The target is a bacterial polymerase nucleotidyl transferase domain-containing protein.

Target sequence: MSIMSDMFKKAVLQKLQEHREALRQVYGVQSLILFGSVARSTANPTSNVDLFVTFAEPATFDQYMNLKFHLEDLLQCSVDLVTKGAVRPHIMPKIEREGVHAA

Starting minibinder sequence: MAEFEEEVQNEFSRFLEERSPESGIPPELLEKLAEEVAREARKVSDVSDLAAALFQFFQNIKASDPDISSKAINKAMRFLYDFLKELKAAQ

Modelled complex:
Amino acid sequence: MSIMSDMFKKAVLQKLQEHREALRQVYGVQSLILFGSVARSTANPTSNVDLFVTFAEPATFDQYMNLKFHLEDLLQCSVDLVTKGAVRPHIMPKIEREGVHAA
Amino acid sequence: MAEFEEEVQNEFSRFLEERSPESGIPPELLEKLAEEVAREARKVSDVSDLAAALFQFFQNIKASDPDISSKAINKAMRFLYDFLKELKAAQ
Repeated sequence: MSIMSDMFKKAVLQKLQEHREALRQVYGVQSLILFGSVARSTANPTSNVDLFVTFAEPATFDQYMNLKFHLEDLLQCSVDLVTKGAVRPHIMPKIEREGVHAA
Repeated sequence: MAEFEEEVQNEFSRFLEERSPESGIPPELLEKLAEEVAREARKVSDVSDLAAALFQFFQNIKASDPDISSKAINKAMRFLYDFLKELKAAQ
């Protein structure tokens, strides 16, 4: 049982929700879904934060990278930022089942 | 060789020589990057179009190539993003 993993999940979600408006207005984020080990509360201190992102408009390379850097700075963790076009087919069902809307 | 393609190739060769030893990117993936930069540079005439093409390339690799880790792909994206910024600044 990992109380620390559950606390980390909650802290990640709270931080993302607190910045929801800036993510939308500055970075063009339509939605962020937390998935993977953090979402399952099985993460350790070296785990990446896995986020599935939808943009309001198709993102440029620059916009994608700026968002990724911003999220890493905000969360003080490595972030694996996944778009719909980059998700492997077997991963989408996992996102749908275990994903948590973060913003 | 078109002027833009030649500029891209010359600048990318320099960038590789300077930056690849510390990049942490597997040699096989660096080779794929060089091939893709060359391929796309022949098709476009400015940095913005090159950037768009390379971004699509990364999305395709992430979706389809099970042999390349997400960590390696993310390092490669950072590497090419830094190259594109330097290329644009040289314009």

Every structure and binding outcome described here is a computed prediction, and none comes from a measurement.

## Round 1

Relative to the starting binder, would Q59→E and L80→F be expected to raise or lower binding?

Result: Raise it, most likely. On binder helix 3, Q59 hydrogen-bonds to target T83. E59 keeps that bond and also rests against target G85 and A86, suggesting a closer fit to this loop. Position 80, on binder helix 4, has no steady target contact with either side chain. Neither mutation can be credited alone, and both carry forward into the parent sequence, the best design so far.

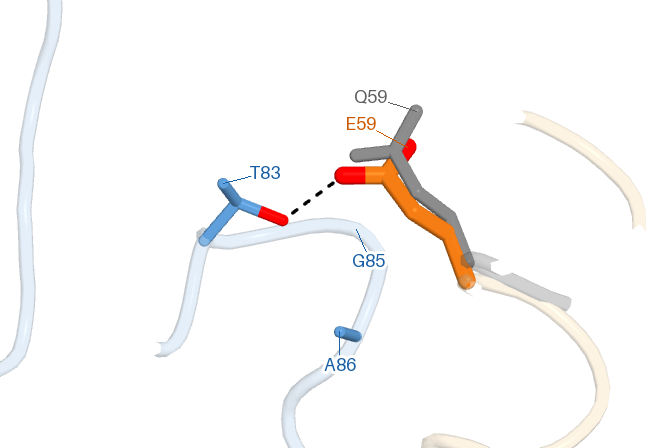
Q59→E is shown near target T83, G85 and A86, with the old side chain gray, the new one orange and target residues blue. The close-ups each come from a single predicted structure, whose polar contacts are dashed; the text counts only contacts that most of the models share.

## Round 2

Would K62→Y and R78→E make the binder bind any differently from the parent sequence?

Result: No, predicted binding is essentially the same. On binder helix 3, K62 forms a salt bridge with target D80 and hydrogen bonds with Y64 and R88. Y62 instead hydrogen-bonds to target D80, adds contact with V82 and stays against A86. On binder helix 4, E78 still touches target F69 but loses arginine's salt bridge to E72. Neither salt bridge appears essential, and the parent sequence stays.

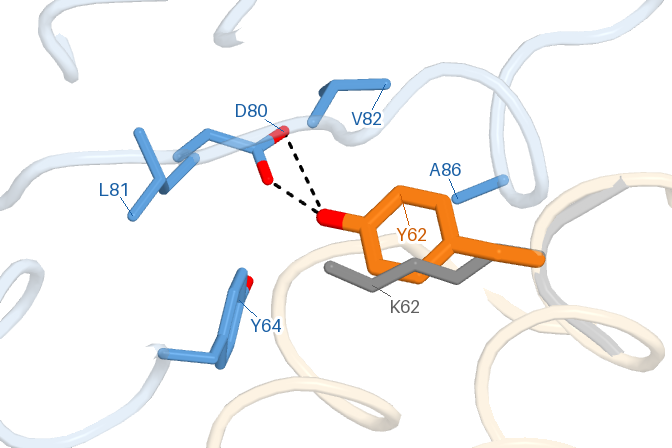
K62→Y is shown with target Y64, D80, L81, V82 and A86.

## Round 3

What do F58→T and R78→A do to binding?

Result: They greatly impair predicted binding and are dropped. F58, on binder helix 3, lies against target F61, while binder R78 reaches target F69 and E72. Neither smaller replacement holds a steady contact. Hydrogen bonds from binder K62 to target Y64 and from binder N74 to target D80 also disappear. Uncovering the target's aromatic rings is a plausible cause, though each mutation's share is unknown.

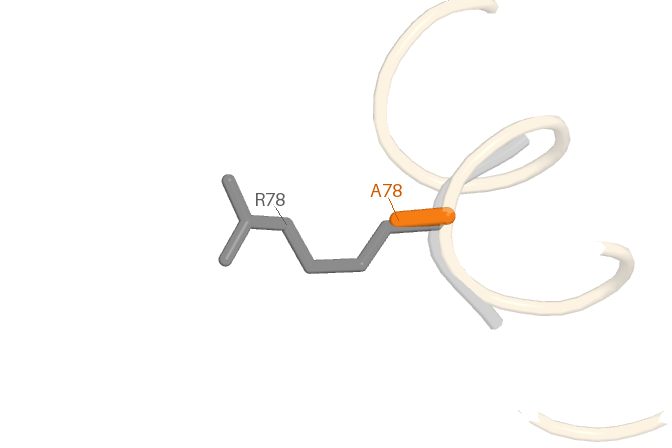
R78→A is shown with the old binder laid onto the new pose and no target residue close enough to draw.

## Round 4

Does binding rise after M77→F and R78→V?

Result: No, it is predicted to fall sharply, so the parent sequence stands. On binder helix 4, F77 meets target F61, Y64 and M65, just as methionine does. The short V78 only grazes target M65 and F69 and cannot pair with E72, and binder K62 loses its hydrogen bond to target Y64. A rigid ring may fit less comfortably than flexible methionine, or the β-branched valine may suit the helix poorly.

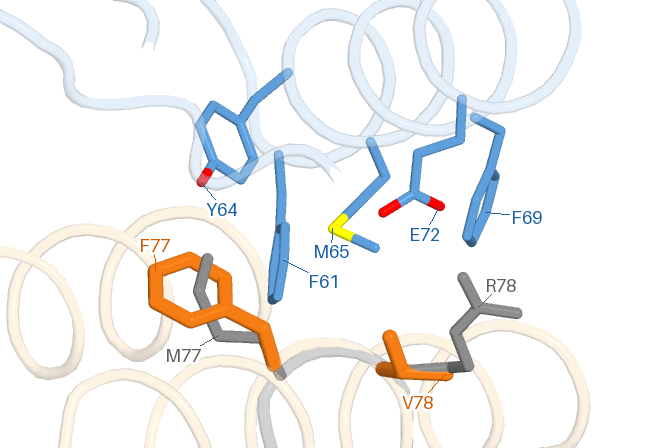
M77→F and R78→V are shown with target F61, Y64, M65, F69 and E72.

## Round 5

Is the binder worse than the parent sequence after A51→G and F55→W?

Result: Yes, it is predicted to bind far worse, and neither mutation is kept. On binder helix 3, position 51 only brushes target F61 either way. W55 retains phenylalanine's contacts with target T60, F61 and Y64 and adds A59. Elsewhere, binder F80 gains contact with target F61, and binder Y81 switches its hydrogen bond from target D62 to N66. Binder K62 and A63 lose their polar links to target D80 and A86, respectively. The larger ring may shift the interface, or glycine may loosen the helix.

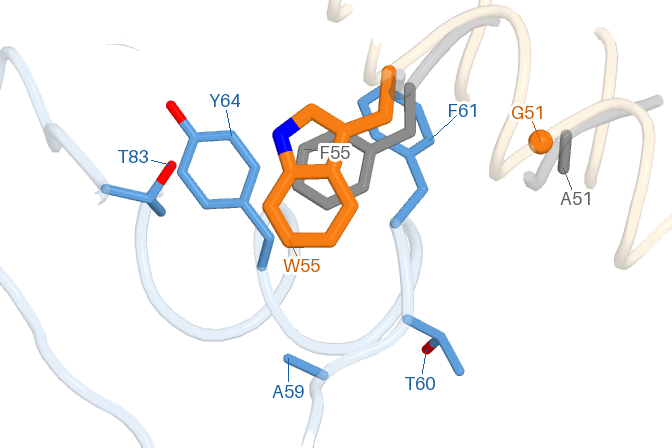
F55→W and A51→G are shown with target A59, T60, F61, Y64 and T83.

## Round 6

Relative to the parent sequence, would D46→S and E59→Q be expected to raise or lower binding?

Result: Neither; they would likely leave it unchanged, so the parent sequence remains. Binder loop position 46 has no lasting target contact either way. Q59 keeps the hydrogen bond to target T83 and contact with A86, but leaves G85. Among other shifts, binder K88 gains a salt bridge to target D62, while binder K62 loses its bond to target Y64. Restoring glutamine has no evident cost here, which cautions against crediting round 1 to glutamate alone.

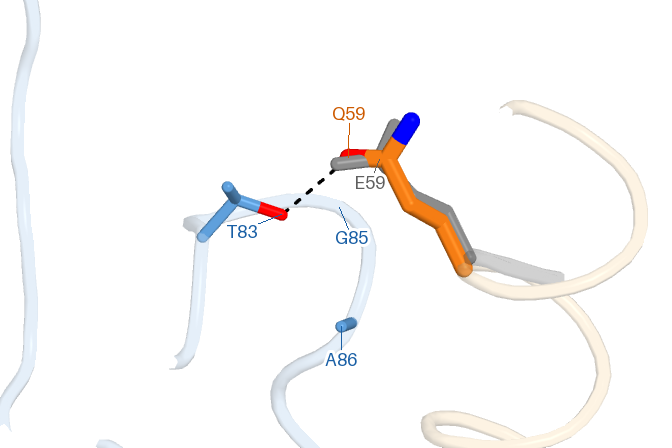
E59→Q is shown with target T83, G85 and A86.

## Round 7

Would N10→A and R78→K make the binder bind any differently from the parent sequence?

Result: No, essentially no differently in the prediction, and neither is retained. Position 10, on binder helix 1, makes no steady target contact before or after. K78 keeps arginine's contact with target F69 but not its salt bridge to E72, and binder K62 loses a backbone hydrogen bond with target R88. As in round 2, a side chain that reaches target F69 seems sufficient.

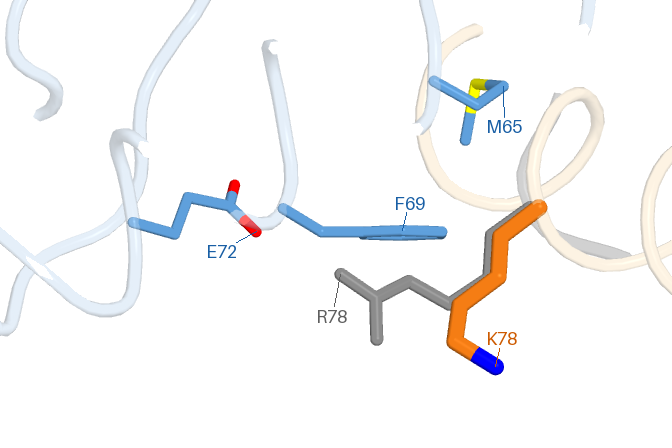
R78→K is shown with target M65, F69 and E72.

## Round 8

What effect do D65→W and Y81→W have on binding?

Result: They leave predicted binding about unchanged and are not adopted. Binder loop position 65 keeps its backbone hydrogen bond with target R88, which probably depends little on the side chain. On binder helix 4, W81 reproduces tyrosine's packing against target F61, D62, M65 and F69 and its hydrogen bond to D62. Both side chains offer an aromatic face and a hydrogen-bond donor, which may explain the tolerance. Binder K62 loses its salt bridge to target D80 without an evident penalty.

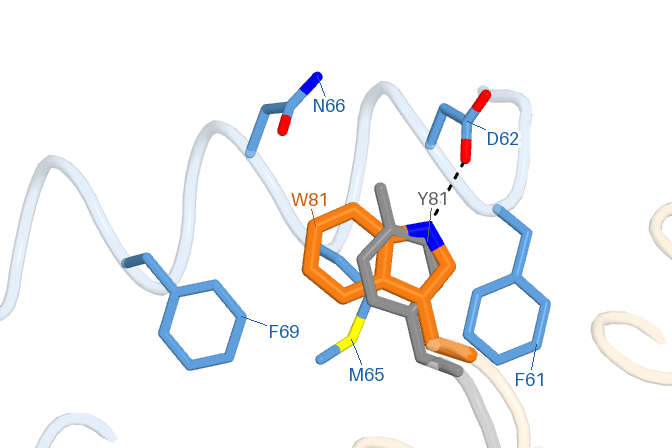
Y81→W is shown with target F61, D62, M65, N66 and F69.

## Round 9

Does binding rise after E59→D and M77→E?

Result: No, predicted binding stays flat, and the parent sequence is unchanged. D59 preserves the contacts with target T83, G85 and A86. E77 gives up methionine's contact with target F61 but still lies against Y64 and M65, adding a hydrogen bond to Y64 and a salt bridge to K68. These polar partners may offset the cost of placing a charge beside a hydrophobic patch.

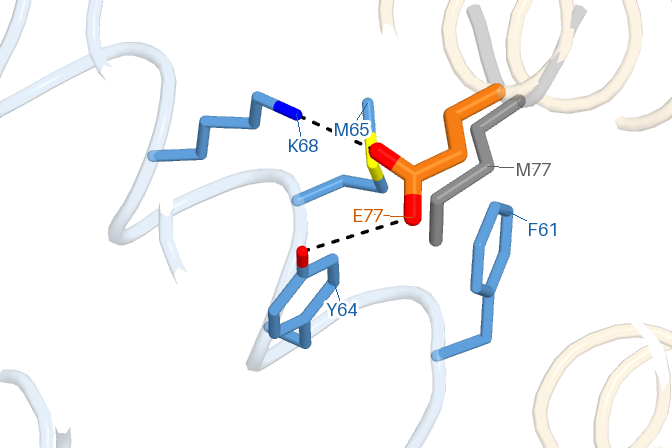
M77→E is shown with target F61, Y64, M65 and K68.

## Round 10

Is the binder worse than the parent sequence after K62→A and I68→V?

Result: No, it is predicted to bind better, and both mutations join the parent sequence. A62 gives up lysine's bonds to target Y64 and D80 while keeping contact with A86 and the backbone hydrogen bond with R88. In the binder loop, V68 makes a backbone hydrogen bond with target R88, which I68 only skims. Binder A63 loses a backbone bond to target A86. Smaller side chains may help this stretch settle against the target loop, but their contributions cannot be separated.

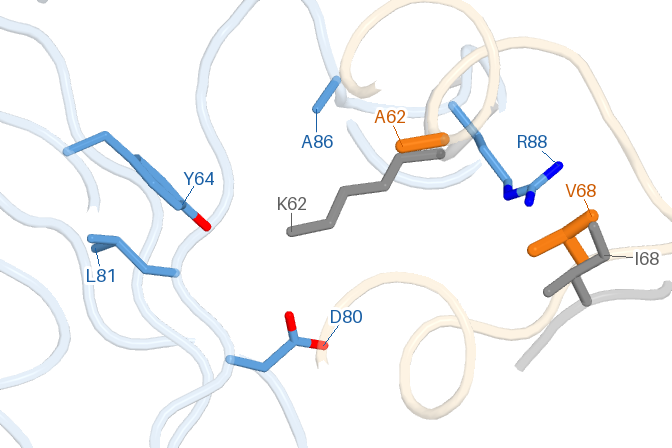
K62→A and I68→V are shown with target Y64, D80, L81, A86 and R88.

## Round 11

Relative to the new parent sequence, would A2→S and E31→Q be expected to raise or lower binding?

Result: Neither; binding would likely be unchanged. These positions, on binder helices 1 and 2, have no steady contact with the target before or after. Mild substitutions outside the interface plausibly have little influence, and neither is carried forward.

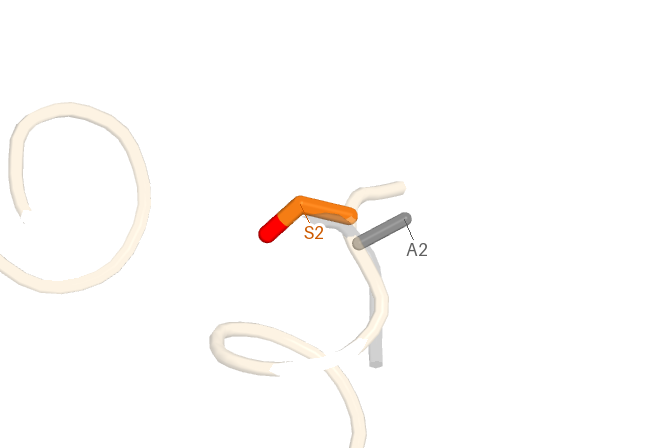
A2→S is shown with no target residue near enough to draw.

## Round 12

Would E59→Q and Y81→G make the binder bind any differently from the parent sequence?

Result: Yes, far more weakly in the prediction, so both are discarded. Binder Y81 spans target F61, D62, M65 and F69 and hydrogen-bonds to D62, whereas G81 scarcely reaches F61. Q59 retains only its contact with target G85, and binder M77 parts from target M65. Since E59→Q is tolerated in round 6, albeit in an earlier parent sequence, removal of the aromatic ring is the likelier cause.

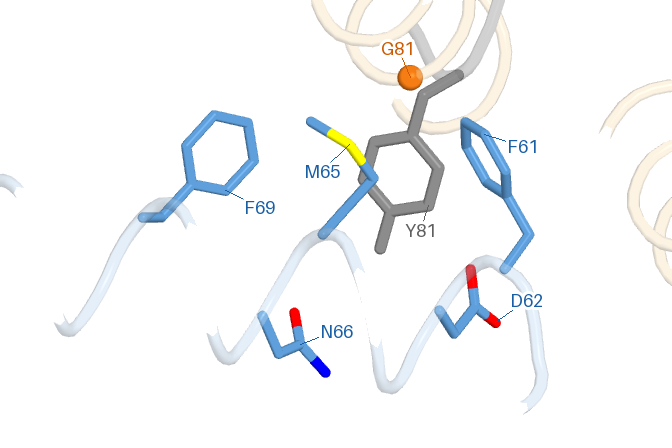
Y81→G is shown with target F61, D62, M65, N66 and F69.

## Round 13

What do M77→F and R78→V do to binding in the current parent sequence?

Result: They impair predicted binding and are again set aside. F77 touches target F61 and Y64 but loses methionine's contact with M65. V78 gives up arginine's contact with target F69 and only grazes M65. Poorer coverage of this hydrophobic surface may explain the decline, though repeating the pair does not reveal which mutation is responsible.

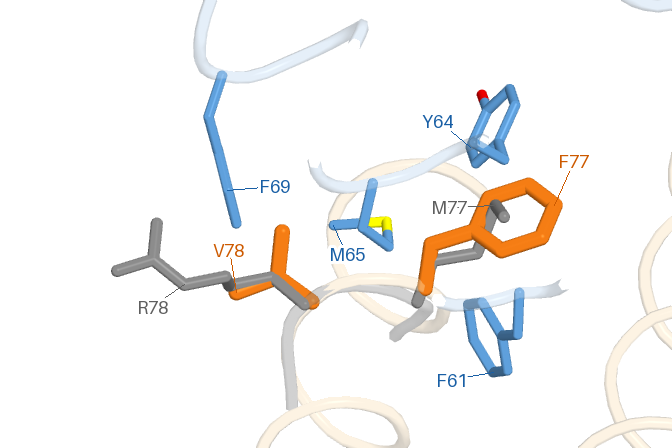
M77→F and R78→V are shown with target F61, Y64, M65 and F69.

## Round 14

Does binding rise after F55→D and E59→L?

Result: No, predicted binding falls steeply, and the parent sequence stays. There, F55 sits against target T60, F61 and Y64, while E59 hydrogen-bonds to target T83. The mutant cannot be placed reliably on the target, so its contacts are unknown. Chemistry suggests two problems: aspartate puts a charge where a ring meets other rings, and leucine's side chain cannot form a hydrogen bond.

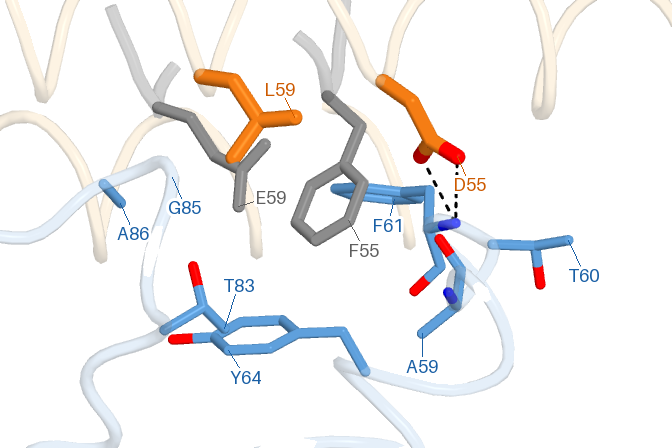
F55→D and E59→L are shown with target A59, T60, F61, Y64, T83, G85 and A86.

## Round 15

Is the binder worse than the parent sequence after A51→L and D65→N?

Result: Yes, it is expected to bind worse, and the pair is dropped. L51 packs against target F61, which alanine hardly reaches, but binder L84 loses contact with that same ring. N65 preserves the backbone bond with target R88, and binder K85 gains a salt bridge to target D62. Leucine may disturb the packing around target F61, although the contacts do not clearly explain the decline.

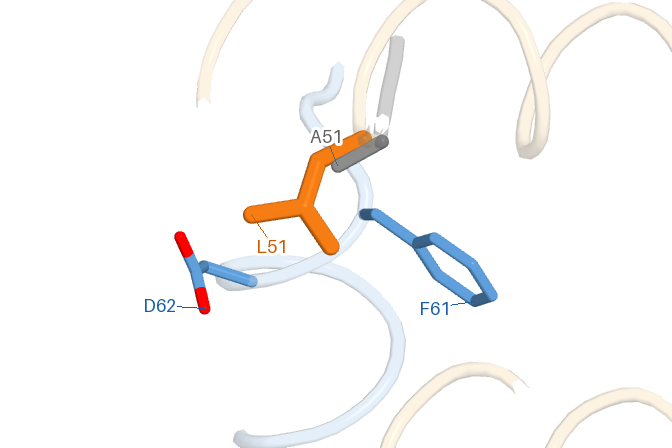
A51→L is shown with target F61 and D62.

## Round 16

Relative to the parent sequence, would F55→V and E59→Y be expected to raise or lower binding?

Result: Lower it, most likely by a wide margin, so neither is kept. The predicted complex is too uncertain to assign new contacts. Valine is hydrophobic but may be too small to replace phenylalanine against target T60, F61 and Y64. Tyrosine may also be too bulky for glutamate's place beside target T83, G85 and A86.

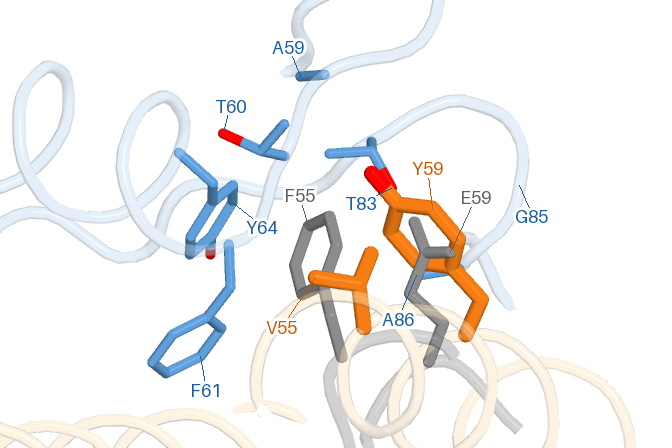
F55→V and E59→Y are shown with target A59, T60, F61, Y64, T83, G85 and A86.

## Round 17

Would E59→K and S70→L make the binder bind any differently from the parent sequence?

Result: Yes, it is predicted to bind more weakly, and the parent sequence stands. K59 touches target T83 and A86 but loses glutamate's hydrogen bond to T83 and contact with G85. On binder helix 4, S70 only brushes target D80, whereas L70 rests against F35, D80 and V82. Binder Y81 loses its hydrogen bond to target D62. The added packing may shift the binder or simply fail to repay the lost bonds.

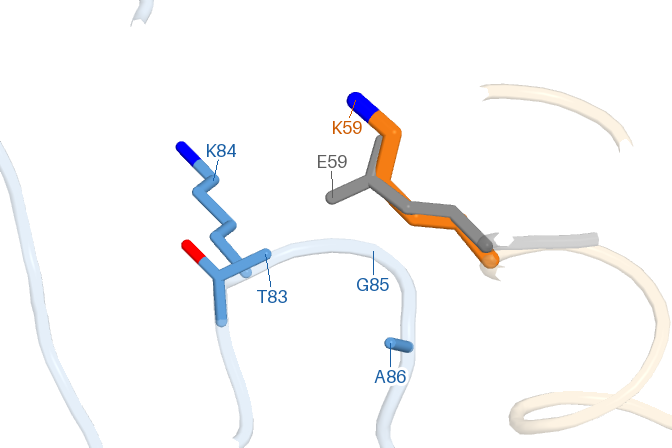
E59→K is shown with target T83, K84, G85 and A86.

## What the predictions favor

The best design overall comes from round 10 and carries Q59→E, K62→A, I68→V and L80→F. It is predicted to bind better than the starting binder, with a confidently modelled interface.

Final sequence: MAEFEEEVQNEFSRFLEERSPESGIPPELLEKLAEEVAREARKVSDVSDLAAALFQFFENIAASDPDVSSKAINKAMRFFYDFLKELKAAQ

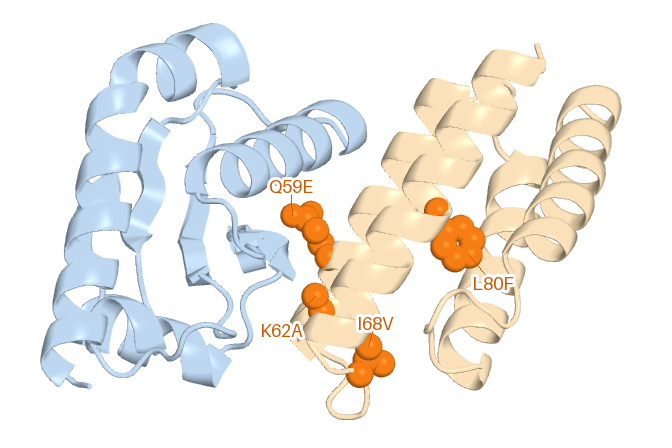
The final complex is shown with the target pale blue, the binder pale orange and side chains that differ from the start as orange spheres.

The predictions favor covering the target's helical patch of F61, Y64, M65 and F69 with binder F55, F58, M77, R78, Y81 and L84. Since the mutations come in pairs, preferences at single positions are inferences. They point to phenylalanine at binder positions 55 and 58, and a large aromatic with a hydrogen-bond donor at 81. Flexible side chains appear to suit 77 and 78, where neither needs a particular charge.

Along the target loop from T83 to R88, the predictions favor a hydrogen-bond acceptor such as glutamate, aspartate or glutamine at binder position 59. They also favor the compact binder pair A62 and V68, with backbone hydrogen bonds linking positions 62, 65 and 68 to target R88. Salt bridges to target D80 and E72 appear dispensable.

The changes to avoid are those found in designs with weaker predicted binding: small replacements for the binder's rings at 55, 58 or 81, F77 with V78, G51 with W55, L51 with N65, and K59 with L70. Preserving the fit around target F61 appears to matter more than adding contacts at the edges.